# Mutating a helical minibinder against a DUF992 domain-containing protein

The binder covers a face of β-strands and its bordering loops on a DUF992 domain-containing protein from Hyphomicrobiales. The strands present a patch of aliphatic side chains and tyrosines, while the loops offer charged residues, proline and exposed backbone. All structures and effects on binding described here are computed, and none has been tested by experiment.

Target sequence: MTACPYQTPALAAGLLLLAAPADAQTRVGDAQMVSVSGRCGKLVVGKRTLTDTCTGKLLNVTYPDGRTGFYFVLADGRIVTFSGMDGDNPTPDTDVVDLDKVIMTRKDTPDKPDVLSATGTCRFGNPMQGPMTVSCEGRLSSGGAFSATFTTDGKPPT

Starting binder, 71 residues: MNEEKIEEIVERGMKNPGAIAEIINELSDDPIIAYVAVEVYYMMNYDKLSKKQKEVVVLIMKEAQKRVAAQ

Structure prediction before any mutation:
């Protein structure tokens, strides 16, 4: 008497996980771009308070050498970028970028940004786990502080 | 969108700069994404782009910036 052969295929259907939302992302060469929607809570660079012109879209760009930028987009088409190198994560759910510059584009001459040497950090959580806040803060080498926050609406990154 | 698409649009803009406003729509439905992608392309490829290619990329960035401002 032969029992049914056990043929459950080992095709584990739980492999959704590995890819994350990469298919919606933009790639420029080896750089990866990720966009999140939400609300800009604060954007201050030195004596400039830009919070009221900051939009509801934030971009993160990661380069193959570990450089990472957070792009705060303003309503008039200017961008403030906090840029630095991937740092040590203080917890599994918290990522850190160690900033070395703040880049401010100009209206009408986007190819001639102001590049400001800086020291600081951006901290951010997992955008796939509901709303989270990107927080950037530090000091410009020329003097003055910077501070920025963006809280995502919890939609997955695109 | 990927780097090859941006390169294609730059080449078309070199041949016909007056068409840049029309062809930029092929990059993204979101002008913010189009703008940042072209800026990243410019920064990553700066050293290998010709003077003419740089001028076209700058025209594309200016057009994308205007579209962000027009939203």

Binder helix 3 lies across the strands, helix 1 meets the target's Arg27 to Gly29, and helix 4 reaches the loops around target Gly77 and Pro110. Each candidate is made from, and compared with, the working design: the best so far, initially the starting binder.

## Ile6Thr + Tyr41Leu

Ile6Thr + Tyr41Leu leaves predicted binding about the same, and the working design stands. Both original residues, in helices 1 and 3, touch target Val28. Leucine keeps that hydrophobic contact, whereas the smaller, polar threonine does not. Binder Glu3 also loses its hydrogen bonds to the backbone of target Arg27 and Gly29, suggesting that this edge tolerates some loosening.

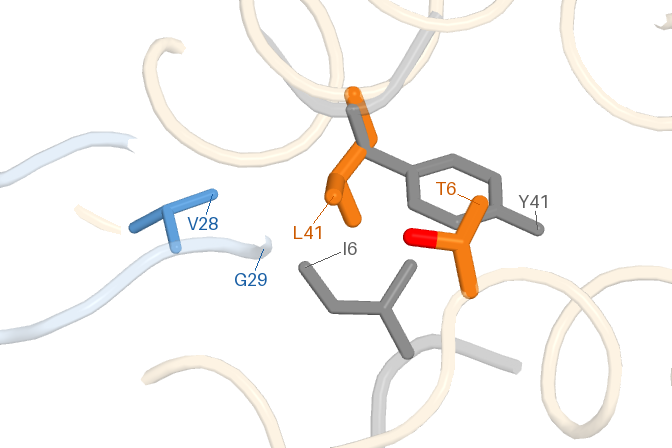
Ile6Thr and Tyr41Leu near target Val28 and Gly29, with old side chains in gray, new ones in orange and target residues in blue. Dashes in these pictures mark polar contacts in a single prediction; only those that persist from model to model count as bonds in the text.

## Glu39Ser

The calculation is indifferent to Glu39Ser, which is not kept. This helix 3 glutamate only grazes target Tyr71, Ile79 and Thr105, so the short serine, with no steady contact, seems to give up little. Binder Met43 meanwhile gains a contact with target Tyr63.

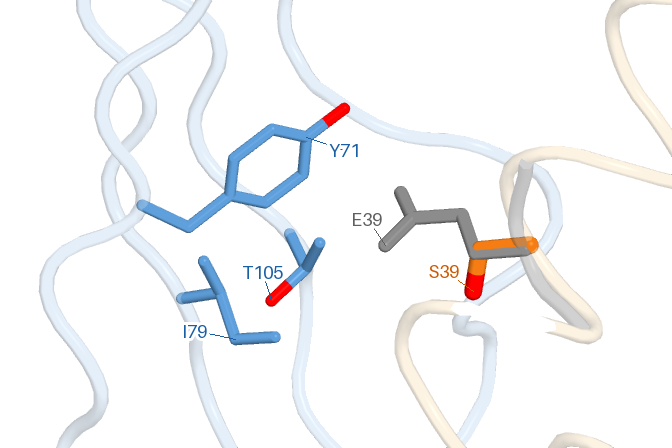
Glu39Ser beside target Tyr71, Ile79 and Thr105.

## Glu3Gln + Gln65Asn

The candidate Glu3Gln + Gln65Asn is predicted to bind worse. In helix 4, Gln65 hydrogen-bonds to the backbone of target Gly77, Arg106 and Asp108; asparagine, one methylene shorter, bonds to that of Lys107 instead. Binder Gln3 still holds target Gly29 but loses the backbone pairing with Arg27. That loss is tolerated in the first candidate, so the broken bridge between target loops is a plausible cause, although neither mutation is isolated.

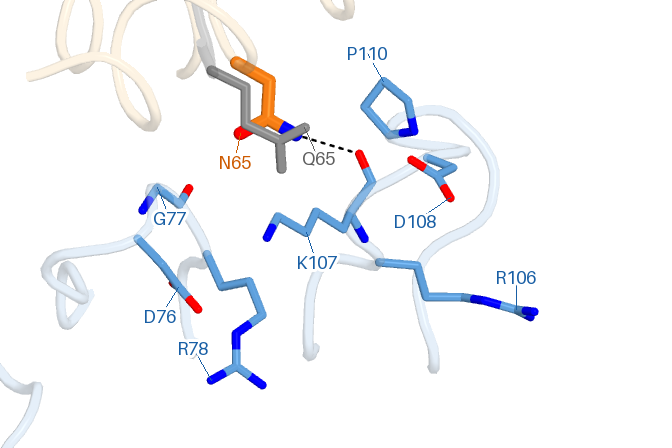
Gln65Asn among target Gly77, Arg106, Lys107 and Asp108.

## Glu3Asn + Ala69Ser

Glu3Asn + Ala69Ser is disfavored by the calculation. In helix 1, Asn3 keeps the bond to target Gly29 but leaves Arg27 and Val28, while Ser69 in helix 4 touches target Asp76 as alanine does. Binder Ala37 and Tyr41 also part from target Met33 and Val28, respectively, so thinner hydrophobic packing may contribute.

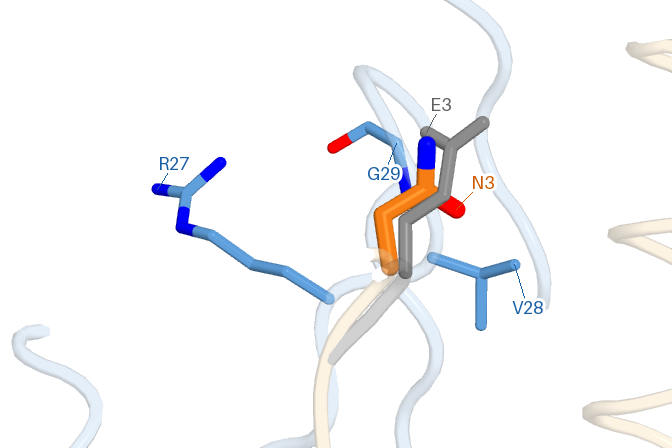
Glu3Asn alongside target Arg27, Val28 and Gly29.

## Met61Tyr + Gln65Lys

With Met61Tyr + Gln65Lys, both in helix 4, predicted binding worsens. The tyrosine stays against target Pro110 and exchanges contact with Asp111 for a hydrogen bond to Thr105. The lysine forms a salt bridge with target Asp108 and bonds to the backbone of Lys107, but glutamine's backbone bonds disappear. Exposed salt bridges compete with water, and this one may not repay what is lost.

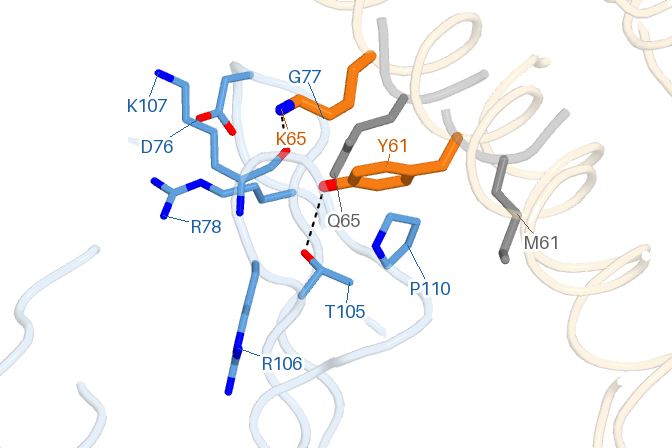
Met61Tyr and Gln65Lys with target Gly77, Thr105, Lys107 and Pro110.

## Glu3Phe + Ala69Tyr

The calculation disfavors Glu3Phe + Ala69Tyr. Phenylalanine lies against target Val28 and Gly29 without the hydrogen bonds seen with glutamate, although binder Met1 takes over the pairing with target Arg27. Binder Ile6 leaves target Val28, and the new tyrosine finds no partner beyond target Asp76. The added aromatic bulk appears to buy little at either end of the binder.

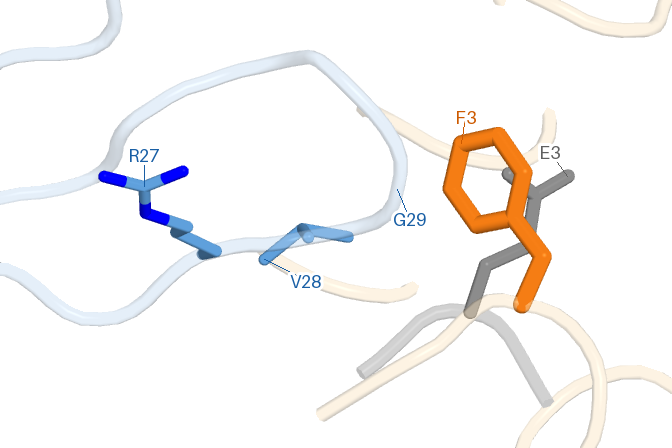
Glu3Phe next to target Arg27, Val28 and Gly29.

## Lys62Ile

Lys62Ile makes no clear difference to predicted binding and is set aside. The branched side chain in helix 4 retains lysine's contact with target Pro110 and also reaches Asp108, while binder Met61 leaves target Asp111. A positive charge seems unnecessary here despite the nearby aspartates.

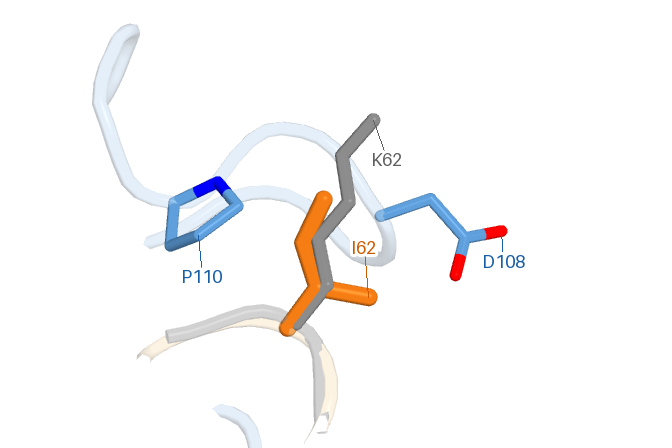
Lys62Ile beside target Asp108 and Pro110.

## Met44Glu + Lys51Glu

Met44Glu + Lys51Glu is neither favored nor disfavored, so the working design is unchanged. In helix 3, methionine rests on target Ala31 and Tyr63; glutamate gives up Ala31 but hydrogen-bonds to Tyr63, perhaps an even trade. Binder position 51, in helix 4, makes no lasting target contact with either side chain.

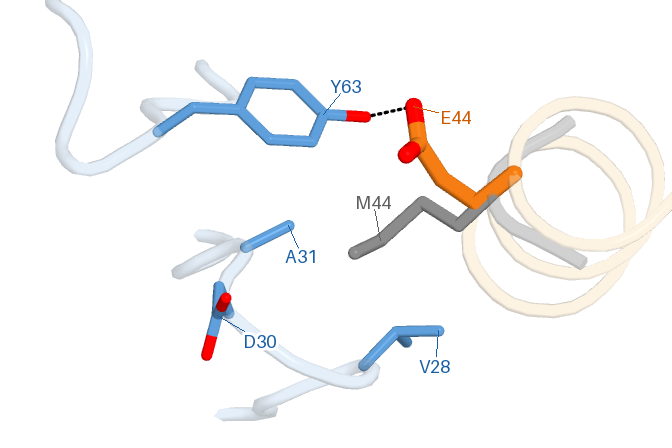
Met44Glu near target Ala31 and Tyr63.

## Val58Ala

Val58Ala is predicted to bind about as well as the working design and is not adopted. Alanine still reaches target Asp111 from helix 4, suggesting that valine's extra methyl groups add little beside this charged residue.

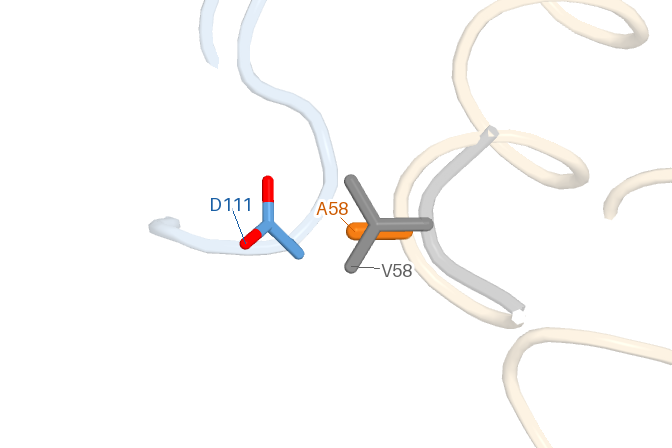
Val58Ala next to target Asp111.

## Glu39Asp

Predicted binding holds steady with Glu39Asp, which is not carried forward. The shorter acid brushes target Tyr71 and loses glutamate's faint contacts with Ile79 and Thr105. As with serine, shortening this side chain has no evident cost in the starting binder.

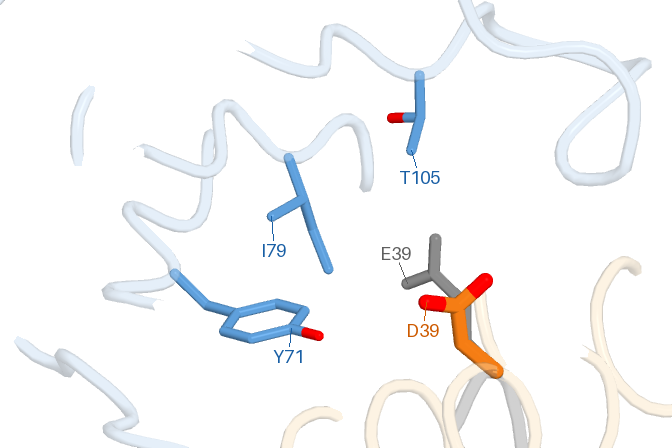
Glu39Asp with target Tyr71, Ile79 and Thr105.

## Met44Tyr + Lys62Tyr

Met44Tyr + Lys62Tyr is predicted to bind worse. Binder Tyr44 keeps target Tyr63, trades Ala31 for Gly29 and hydrogen-bonds to Asp30. Binder Tyr62 touches target Asp108 and Pro110, as the tolerated isoleucine does. Binder Val40 loses target Tyr63, but this also happens without penalty in the Met44Glu candidate. The contacts do not clearly explain the decline.

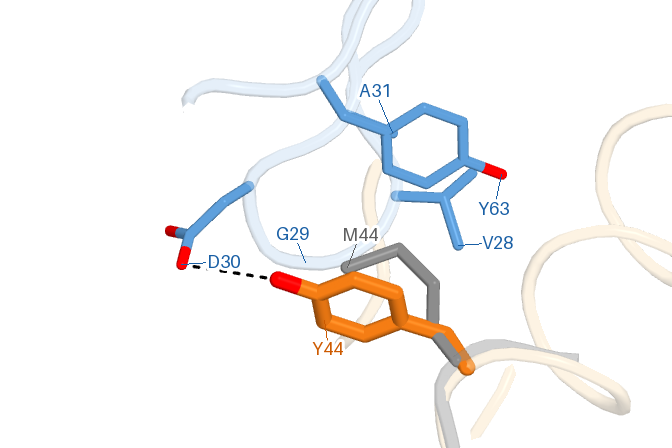
Met44Tyr among target Gly29, Asp30, Ala31 and Tyr63.

## Tyr41Phe + Met44Glu

The calculation puts Tyr41Phe + Met44Glu level with the working design, which stays in place. Phenylalanine preserves the contact with target Val28, and glutamate again bonds to target Tyr63. Together with the leucine variant, this suggests that binder position 41 does not need its hydroxyl.

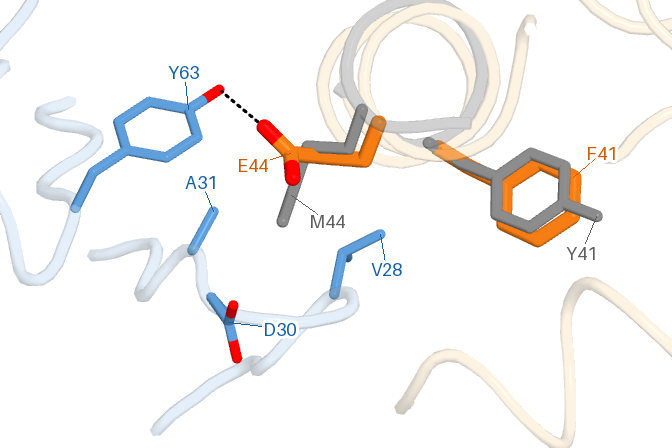
Tyr41Phe and Met44Glu near target Val28, Ala31 and Tyr63.

## Asp30Glu

Asp30Glu is favored by the calculation, and this candidate becomes the working design. From the binder loop before helix 3, either acid forms a salt bridge with target Lys57, but glutamate does so without pressing against the lysine. Binder Ile32 also exchanges target Lys57 for Ile79. The extra methylene may preserve the charge pair while letting Ile32 settle among hydrophobic partners.

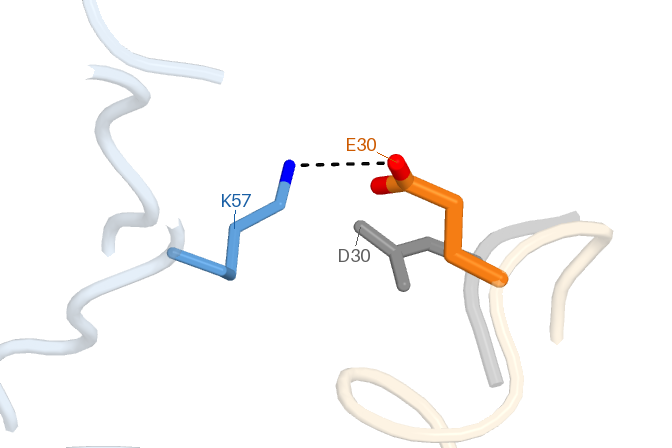
Asp30Glu beside target Lys57.

## Gln65Glu + Val68Ile

Gln65Glu + Val68Ile is predicted to bind better, and both mutations join Asp30Glu in the working design. Binder Glu65 keeps the contact with target Gly77 and the bond to the Asp108 backbone, but loses glutamine's other backbone bonds and sits near that aspartate's like charge. Binder Ile68, also in helix 4, meets target Gly77 as valine does, and binder Ile32 gains target Leu59. Better packing may outweigh the repulsion, though neither mutation can be credited alone. Glutamine's full network is evidently dispensable; its length, which glutamate shares and asparagine and lysine do not, may matter more.

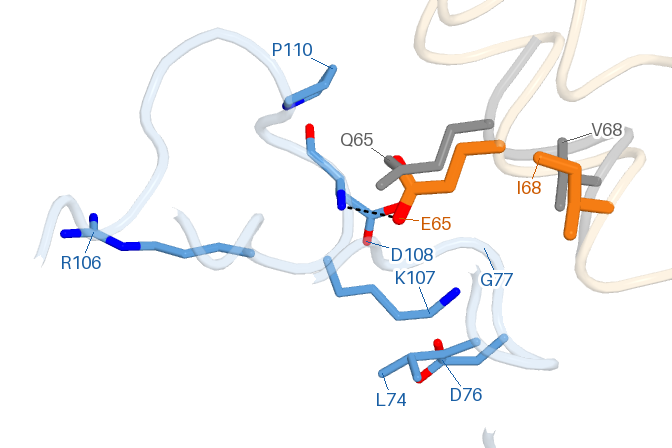
Gln65Glu and Val68Ile with target Gly77, Arg106 and Asp108.

## Glu30Asp + Glu39His

The calculation strongly disfavors Glu30Asp + Glu39His. The restored aspartate keeps the salt bridge to target Lys57, but binder Ile32 returns to that lysine and leaves target Leu59 and Ile79. In the working design, binder Glu39 now hydrogen-bonds to target Tyr71, whereas histidine only skims Tyr71 and Pro110. Undoing a favorable mutation and losing this bond may both contribute.

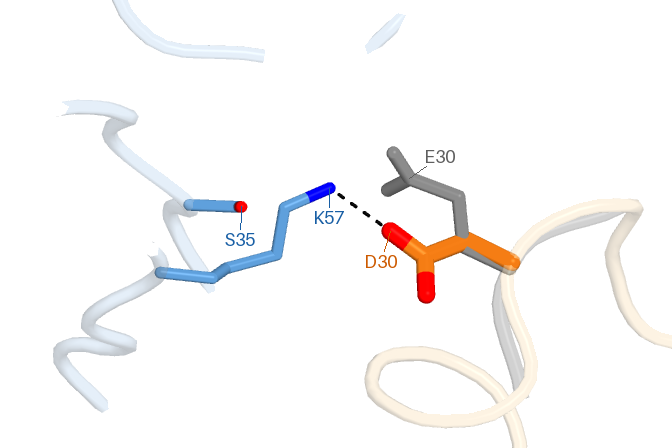
Glu30Asp near target Ser35 and Lys57.

## Glu39His + Met44Gln

Glu39His + Met44Gln is predicted to bind far worse. Histidine again forfeits the bond to target Tyr71. Glutamine bonds to target Asp30 and keeps Tyr63, but lacks methionine's contacts with Ala31 and Pro64; binder Val40 and Met43 also leave target Tyr63. Histidine is common to both steep declines, which casts suspicion on it without isolating its effect.

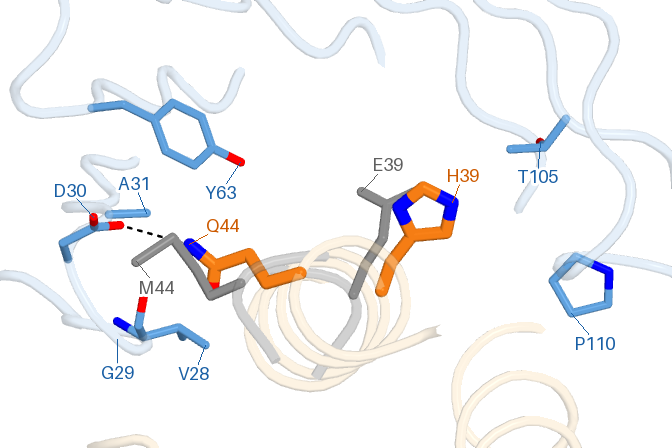
Glu39His and Met44Gln with target Asp30, Ala31, Tyr63 and Pro110.

## Asp30Glu + Gln65Glu + Val68Ile

The best design overall carries Asp30Glu + Gln65Glu + Val68Ile. It is predicted to bind far better than the starting binder, and its interface is modeled with confidence.

Final sequence: MNEEKIEEIVERGMKNPGAIAEIINELSDEPIIAYVAVEVYYMMNYDKLSKKQKEVVVLIMKEAEKRIAAQ

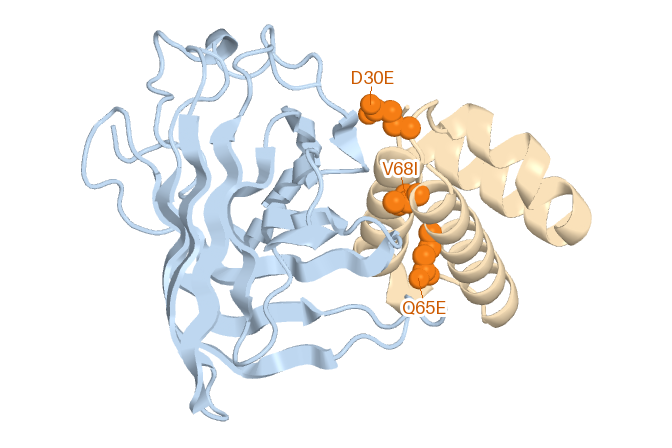
The final complex, with the target in pale blue, the binder in pale orange and the Asp30Glu, Gln65Glu and Val68Ile side chains as orange spheres.

## What the predictions favor on this target

The modeled interface centers on a hydrophobic helix face: binder Ile32, Ile33, Tyr35, Val36, Ala37 and Val40 cover target Val28, Met33, Leu59, Val61, Tyr63, Tyr71, Val73 and Ile79. These binder positions are never mutated, so their importance is inferred from contacts alone.

Around this core, the predictions favor glutamate over aspartate at binder position 30, facing target Lys57, and the combination of Glu65 and Ile68 against target Gly77. They support keeping binder Glu39 opposite target Tyr71, although serine and aspartate are tolerated in the starting binder. That background also accepts leucine or phenylalanine at position 41, glutamate for methionine at 44, alanine at 58 and isoleucine at 62.

The predictions disfavor candidates that replace binder Glu3 or Ala69, or that introduce histidine at 39, asparagine or lysine at 65, tyrosine or glutamine at 44, or tyrosine at 61 or 62. Each of these warnings rests on paired mutations. Overall, the predicted gains come from conservative changes at the rim of the interface, while every candidate that places an aromatic ring where there was none is disfavored.